Mutational analysis of a nanobody designed against an RsmD family RNA methyltransferase

The target was an RsmD family RNA methyltransferase from Xanthomonadaceae.

Target sequence: MSRPARPAPRGAEGQVRIVGGRWRNTKLAVPDLPGLRPSSDRVRETVFNWLMPRLPGARVLDLFAGAGALGLEAVSRGAAHATLIERDPGLVQRLREHVARLDAADQVQVLQEDALRWLERAPAAQASIVFVD

Starting nanobody, numbered sequentially along the chain: DVQLVESGGGLVQPGGSLRLSCAASGFTINDALMGWFRQAPGKEREFIGSIILPDDLYFYAVSEKGRFTISRDNSKNTLYLQMNSLRPEDTAVYYCAAKPIYSDDGRIYWGQGTLVTVSS

Predicted starting complex, target first:
């Protein structure tokens, strides 16, 4: 008997991909961390289809960036800028590696912050799209 | 049959608040992508925000100062849109949308809409 795939071991990384835009099919590692639950590709595709009329030129705020699937997808599909807020230093390092790999430092800013505290002191930003987990 | 019924619209003065309801039948909202849209006169339908269940992931496209908040009550199978600090530009017909997880046709279901008028 052959099995097509075996479940990954505990602590192994999964992946999610950027579904559309100029970075489509880019794989993003998804660490097995508490509270990190990336949405399915189909769901992300539907939501971004709903967002498409607003994406060109948009300034995006991803308050709980995690693996970066939402903020990076938005820029891939035409947003002008994304700010990715993440408090976990390991995830922040991965996000910065993705930004470097995609050569996106002028469009994507990664901040290691607690999102709620950051919001309390942030200037009135002109974010037109906000992701909240 | 999947059905979405919006309610709670009406006439409100600028600065006021309204809470819209979307009562769902034919599926449980906890097994669906649920969203709010609006359509102002002469404009295309505009995405406001959504919630993805069971992941509890919220998306907001109208982000100014957090005036709009999506919530749910699973015991009533109802989605809500709380709208605060309303402005005349918020005048529109507001629609609820759903993509149930168990539907294998990928269809998005729409309610009939509820009219919100913000006028001094």
């Amino acid at each position: 008997m052959s099995r097509p795939a075996r479940p990954a071991p505990r602590g192994a990384e999964g992946q999610v991909r950027i579904v559309g835009g100029r970075w489509r099919n880019t794989k993003l590692a998804v660490p097995d961390l508490p509270g990190l639950r990336p949405s399915s590709d189909r769901v992300r595709e539907t939501v971004f289809n709903w967002l498409m009329p607003r994406l060109p030129g948009a300034r995006v705020l991803d308050l709980f960036a995690g693996a970066g699937a939402l903020g990076l997808e938005a820029v891939s599909r035409g947003a002008a800028h994304a700010t990715l807020i993440e408090r976990d230093p390991g995830l922040v390092q991965r996000l910065r590696e993705h930004v470097a790999r995609l050569d996106a430092a002028d469009q994507v800013q990664v901040l290691q912050e607690d999102a709620l505290r950051w919001l309390e002191r942030a200037p009135a930003a002109q974010a037109s799209i906000v992701f909240v987990d | 049959d999947v059905q979405l019924v919006e309610s709670g619209g009406g006439l409100v003065q600028p600065g006021g608040s309204l809470r819209l309801s979307c009562a769902a039948s034919g599926f449980t909202i906890n097994d669906a992508l649920m969203g709010w849209f609006r359509q102002a006169p002469g404009k295309e339908r505009e995405f406001i925000g959504s919630i993805i269940l069971p992941d509890d992931l919220y998306f907001y496209a109208v982000s100014e100062k957090g005036r709009f908040t999506i919530s749910r009550d699973n015991s009533k199978n109802t989605l809500y849109l709380q709208m605060n600090s309303l402005r005349p530009e918020d005048t529109a017909v507001y629609y609820c949308a759903a993509k149930p997880i168990y539907s294998d046709d990928g269809r998005i279901y729409w309610g009939q809409g509820t009219l919100v008028t913000v006028s001094s």

All structures and binding effects described here were predicted by computation, not measured.

Trial 1. The mutations Asp55Glu and Tyr58Thr, both in CDR2 of the starting nanobody, together gave a poorer predicted binder. Asp55 had grazed target Ser39 and Asp133, and Tyr58 had shared a backbone hydrogen bond with Val132 on a target strand. The mutant could not be placed reliably, so its contacts offered no explanation, and the starting sequence remained the working design.

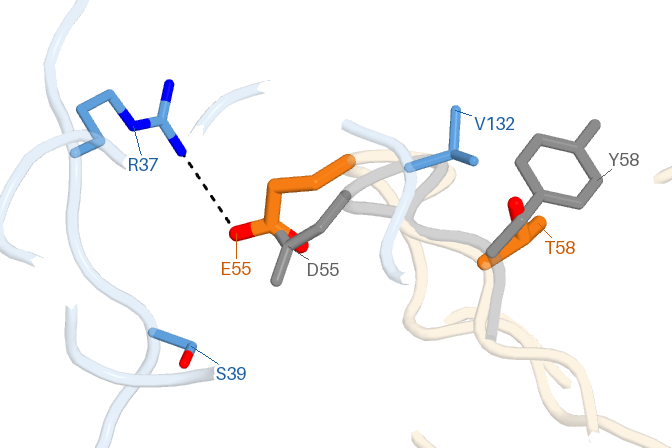
Asp55Glu and Tyr58Thr with target Arg37, Ser39 and Val132, showing old side chains in gray, new ones in orange and target residues in blue. Each close-up shows one of several predicted models, with close polar atoms joined by dashes; a bond that most other predictions lack is treated as absent in the text.

Trial 2. Ile52Tyr and Tyr58Met, in CDR2, were jointly predicted to boost binding. Ile52 had rested against Val43 and Val47 on a target helix, whereas Tyr52 met only Val43. Met58 kept the backbone bond to target Val132 and also packed against it. A flexible, nonpolar side chain may suit that valine, but neither mutation could be credited alone. Both entered the working design.

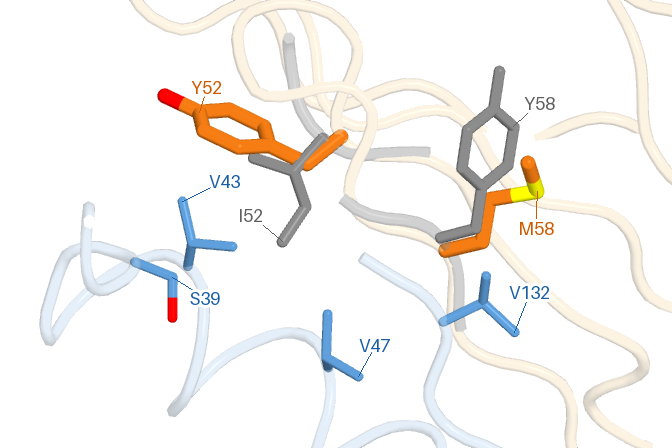
Ile52Tyr and Tyr58Met with target Ser39, Val43, Val47 and Val132.

Trial 3. Met58Lys was disfavored by the calculation. The backbone bond to target Val132 survived, but the packing against it disappeared, suggesting that a charged side chain was a poorer neighbor for valine than methionine was. Met58 was retained.

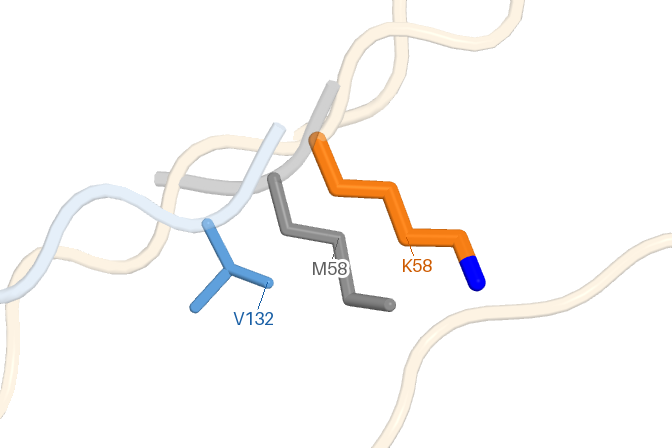
Met58Lys beside target Val132.

Trial 4. The CDR2 pair Ser50Val and Met58Trp was predicted to be strongly deleterious and was discarded. Binder Ser50 had lain against target Trp50, and Met58 against target Val132, but no dependable model of the mutant complex emerged. Both replacements added bulk, so crowding at either site was possible, though not demonstrated.

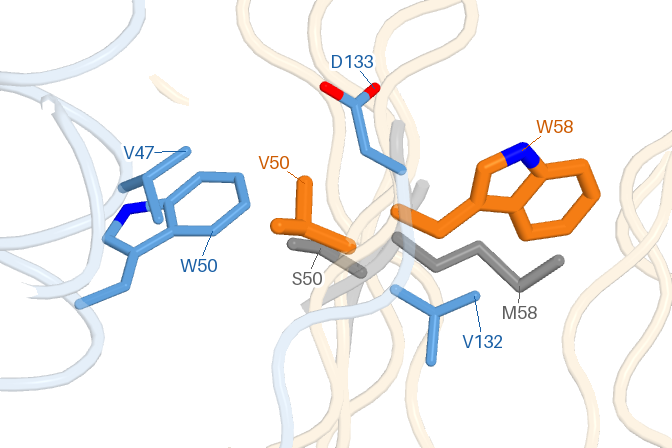
Ser50Val and Met58Trp with target Val47, Trp50, Val132 and Asp133.

Trial 5. Lys99Gln, in CDR3, was expected to help and was carried forward. Like lysine, glutamine contacted and hydrogen-bonded to Thr46 on the target helix, while binder Ser103 gained a backbone hydrogen bond to target Arg42. Removing a positive charge near that arginine may have let the loop settle closer.

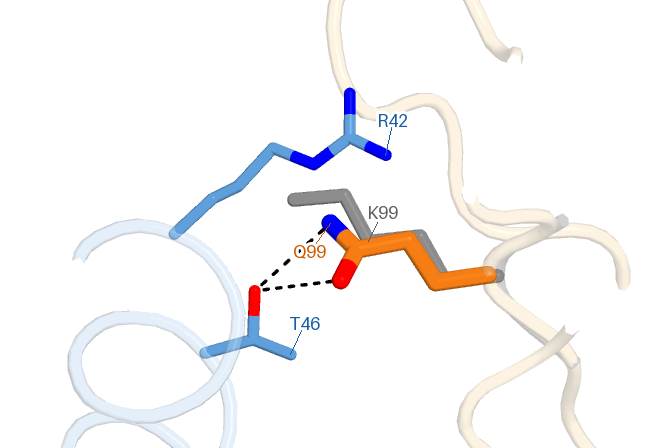
Lys99Gln with target Arg42 and Thr46.

Trial 6. Asp55Glu, now made alone, was predicted to be neutral and was not kept. Both acids made only glancing contact with target Arg37, Ser39 and Asp133, and the longer glutamate also brushed Pro38. This tolerance pointed to Tyr58Thr as the likelier liability in trial 1, although the surrounding sequence had since changed.

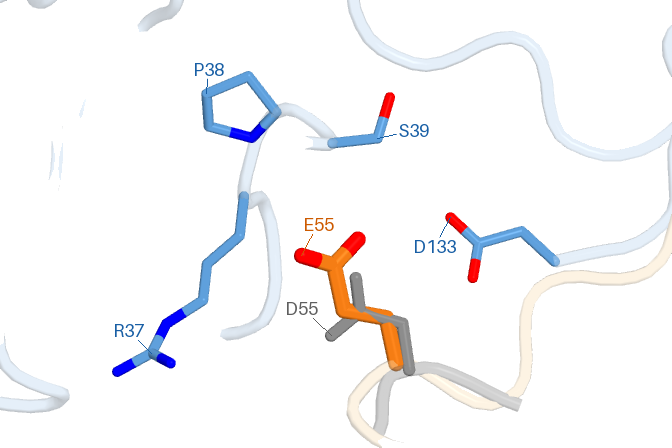
Asp55Glu with target Arg37, Pro38, Ser39 and Asp133.

Trial 7. Tyr52Gly left predicted binding essentially unchanged. Glycine lost the tyrosine's contact with target Val43, but binder Leu53 took it over, and binder Pro54 came to rest on target Arg37 and Ser39. The loop apparently rearranged enough to compensate for the missing ring. The working design kept Tyr52.

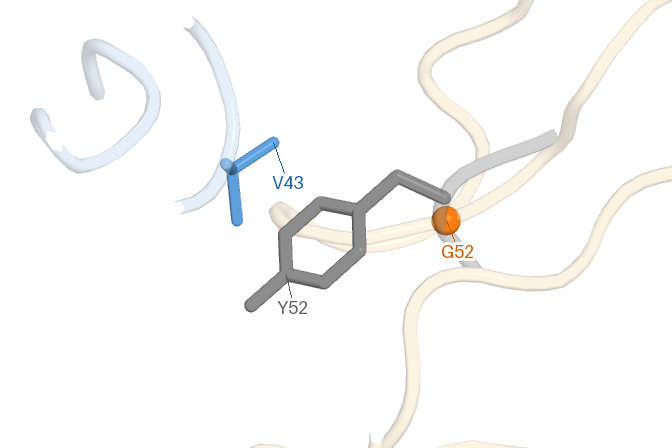
Tyr52Gly beside target Val43.

Trial 8. Ile108His, in CDR3, was predicted to diminish binding and was set aside. Both residues lay against target Trp50, so no lost contact accounted for the result. The more polar histidine may simply have offered the indole ring a less suitable surface than isoleucine did.

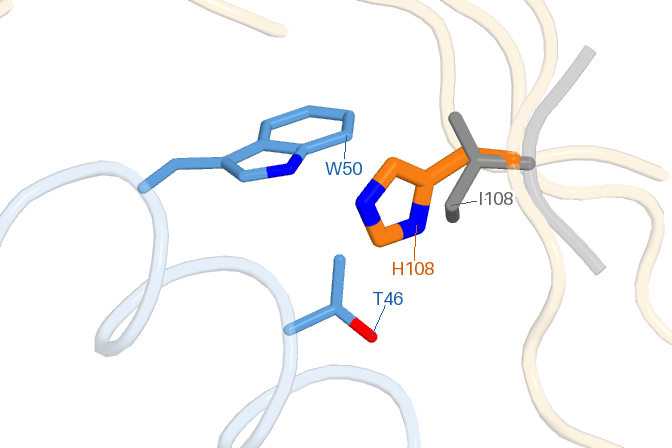
Ile108His with target Thr46 and Trp50.

Trial 9. Leu53Ile, in CDR2, was favored by the calculation and joined the working design. Neither residue touched the target consistently, so the contacts did not explain the gain. Isoleucine branches closer to the backbone and might have influenced the shape of the loop.

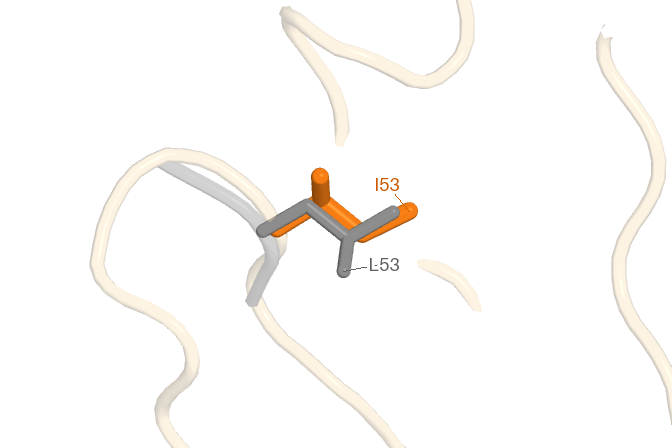
Leu53Ile, with no target residue near enough to be drawn.

Trial 10. Combining Pro54Ser and Met58Thr in CDR2 produced a far poorer predicted binder, and neither was kept. Pro54 had made no lasting contact, whereas Ser54 skimmed target Arg37. Met58 by now showed only its backbone bond to target Val132; with threonine, that bond moved to Asp133, and binder Tyr60 leaned on Val132. This suggested that the pairing with the target strand had slipped, perhaps helped by the loss of proline's rigidity.

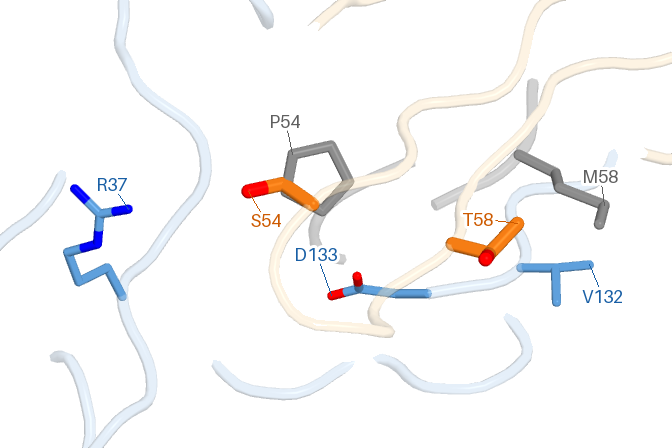
Pro54Ser and Met58Thr with target Arg37, Val132 and Asp133, the previous binder superimposed on the new pose.

Trial 11. The CDR2 mutation Leu57Met was expected neither to help nor to hurt. Methionine preserved the contact with target Leu70 and exchanged target Asp133 for Ser39. Either nonpolar side chain seemed able to cover Leu70, and Leu57 stayed in place.

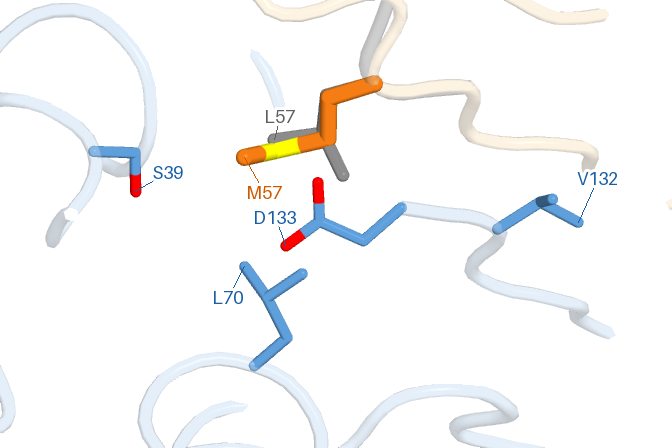
Leu57Met with target Ser39, Leu70, Val132 and Asp133.

Trial 12. Met58Thr together with Pro100Leu, in CDR3, was expected to hurt, and the working design was unchanged. Thr58 maintained the backbone bond to target Val132, and Leu100, like the proline, only brushed target Arg42. These contacts revealed neither the cause of the loss nor which mutation was responsible.

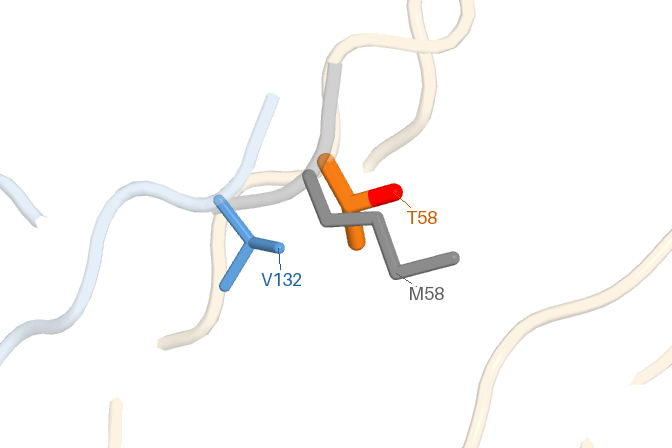
Met58Thr beside target Val132.

Trial 13. Ile29Phe, in CDR1, combined with Met58Thr was predicted to be deleterious and was dropped. Binder position 29 had no stable target contact before or after, and the backbone bond from position 58 to target Val132 persisted, leaving the loss unexplained by contacts. Every variant carrying Thr58 had fared worse, which implicated threonine, although it had never been tested alone.

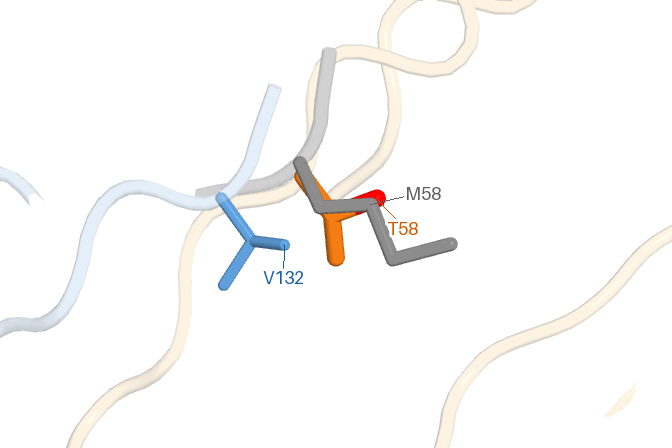
Met58Thr with target Val132.

Trial 14. Phe59Met in CDR2 and Ile101Gln in CDR3 were together predicted to be neutral. Met59 retained the phenylalanine's contacts with target Val47 and Phe131 but lost Leu70. At binder position 101, a backbone hydrogen bond to target Arg42 gave way to packing against Val43. The two effects may have been small or may have cancelled, and neither mutation was adopted.

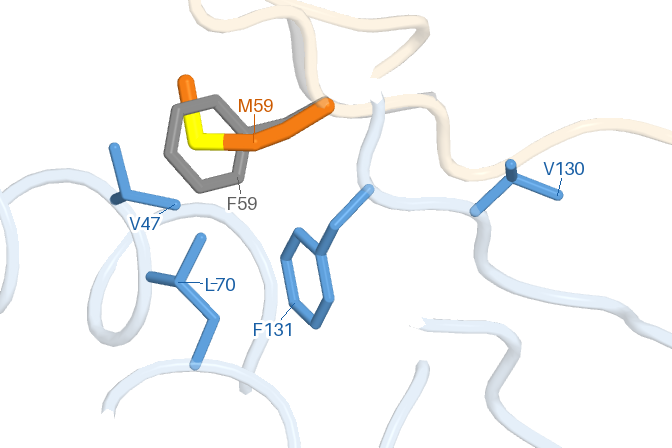
Phe59Met with target Val47, Leu70, Val130 and Phe131.

Trial 15. Asp104Gln, in CDR3, made no appreciable difference to predicted binding and was not retained. Aspartate had scarcely reached target Arg42, and glutamine made no persistent contact, so this peripheral negative charge probably contributed little.

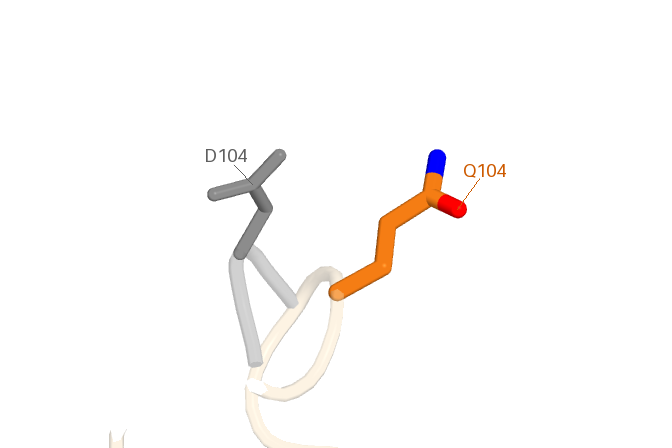
Asp104Gln, with no target residue close enough to be shown.

The best design overall was the one reached in trial 9, carrying Ile52Tyr, Leu53Ile, Tyr58Met and Lys99Gln. It was a far better predicted binder than the starting nanobody, and its interface was modelled with moderate confidence.

Final sequence: DVQLVESGGGLVQPGGSLRLSCAASGFTINDALMGWFRQAPGKEREFIGSIYIPDDLMFYAVSEKGRFTISRDNSKNTLYLQMNSLRPEDTAVYYCAAQPIYSDDGRIYWGQGTLVTVSS

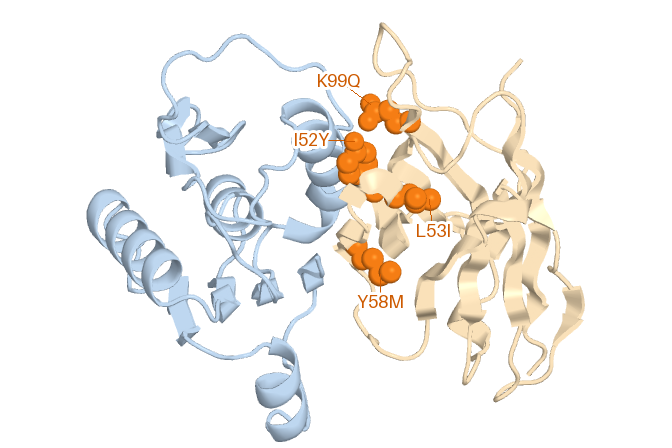
The whole final complex, with the target in pale blue, the binder in pale orange and side chains that differ from the start as orange spheres.

Taken together, the predictions favored a largely nonpolar binder surface over the target's helical residues. Target Trp50 was surrounded by binder Leu33, Phe37, Phe47, Ser50, Ala97 and Ile108, with isoleucine preferred to histidine at 108. Binder Leu57 and Phe59 extended this surface to target Val47, Leu70 and Phe131, and designs with methionine at either position were tolerated. Salt bridges joined binder Glu46 to target Arg54 and binder Asp55 to target Arg37, although neither charge was tested by removal.

The calculation also favored backbone pairing of binder residues 58 and 60 with target Val132 and Val130, with methionine at 58 in the best designs. Near target Arg42 and Thr46, it preferred an uncharged, hydrogen-bonding glutamine to lysine at binder position 99. Isoleucine was preferred to leucine at binder position 53 despite making no steady contact, while positions 52, 55 and 104 accepted the single replacements tried. The predictions argued against lysine at 58 and histidine at 108. They also disfavored designs with threonine or tryptophan at 58, valine at 50, phenylalanine at 29, or the loss of Pro54 or Pro100, though that evidence came only from paired mutations.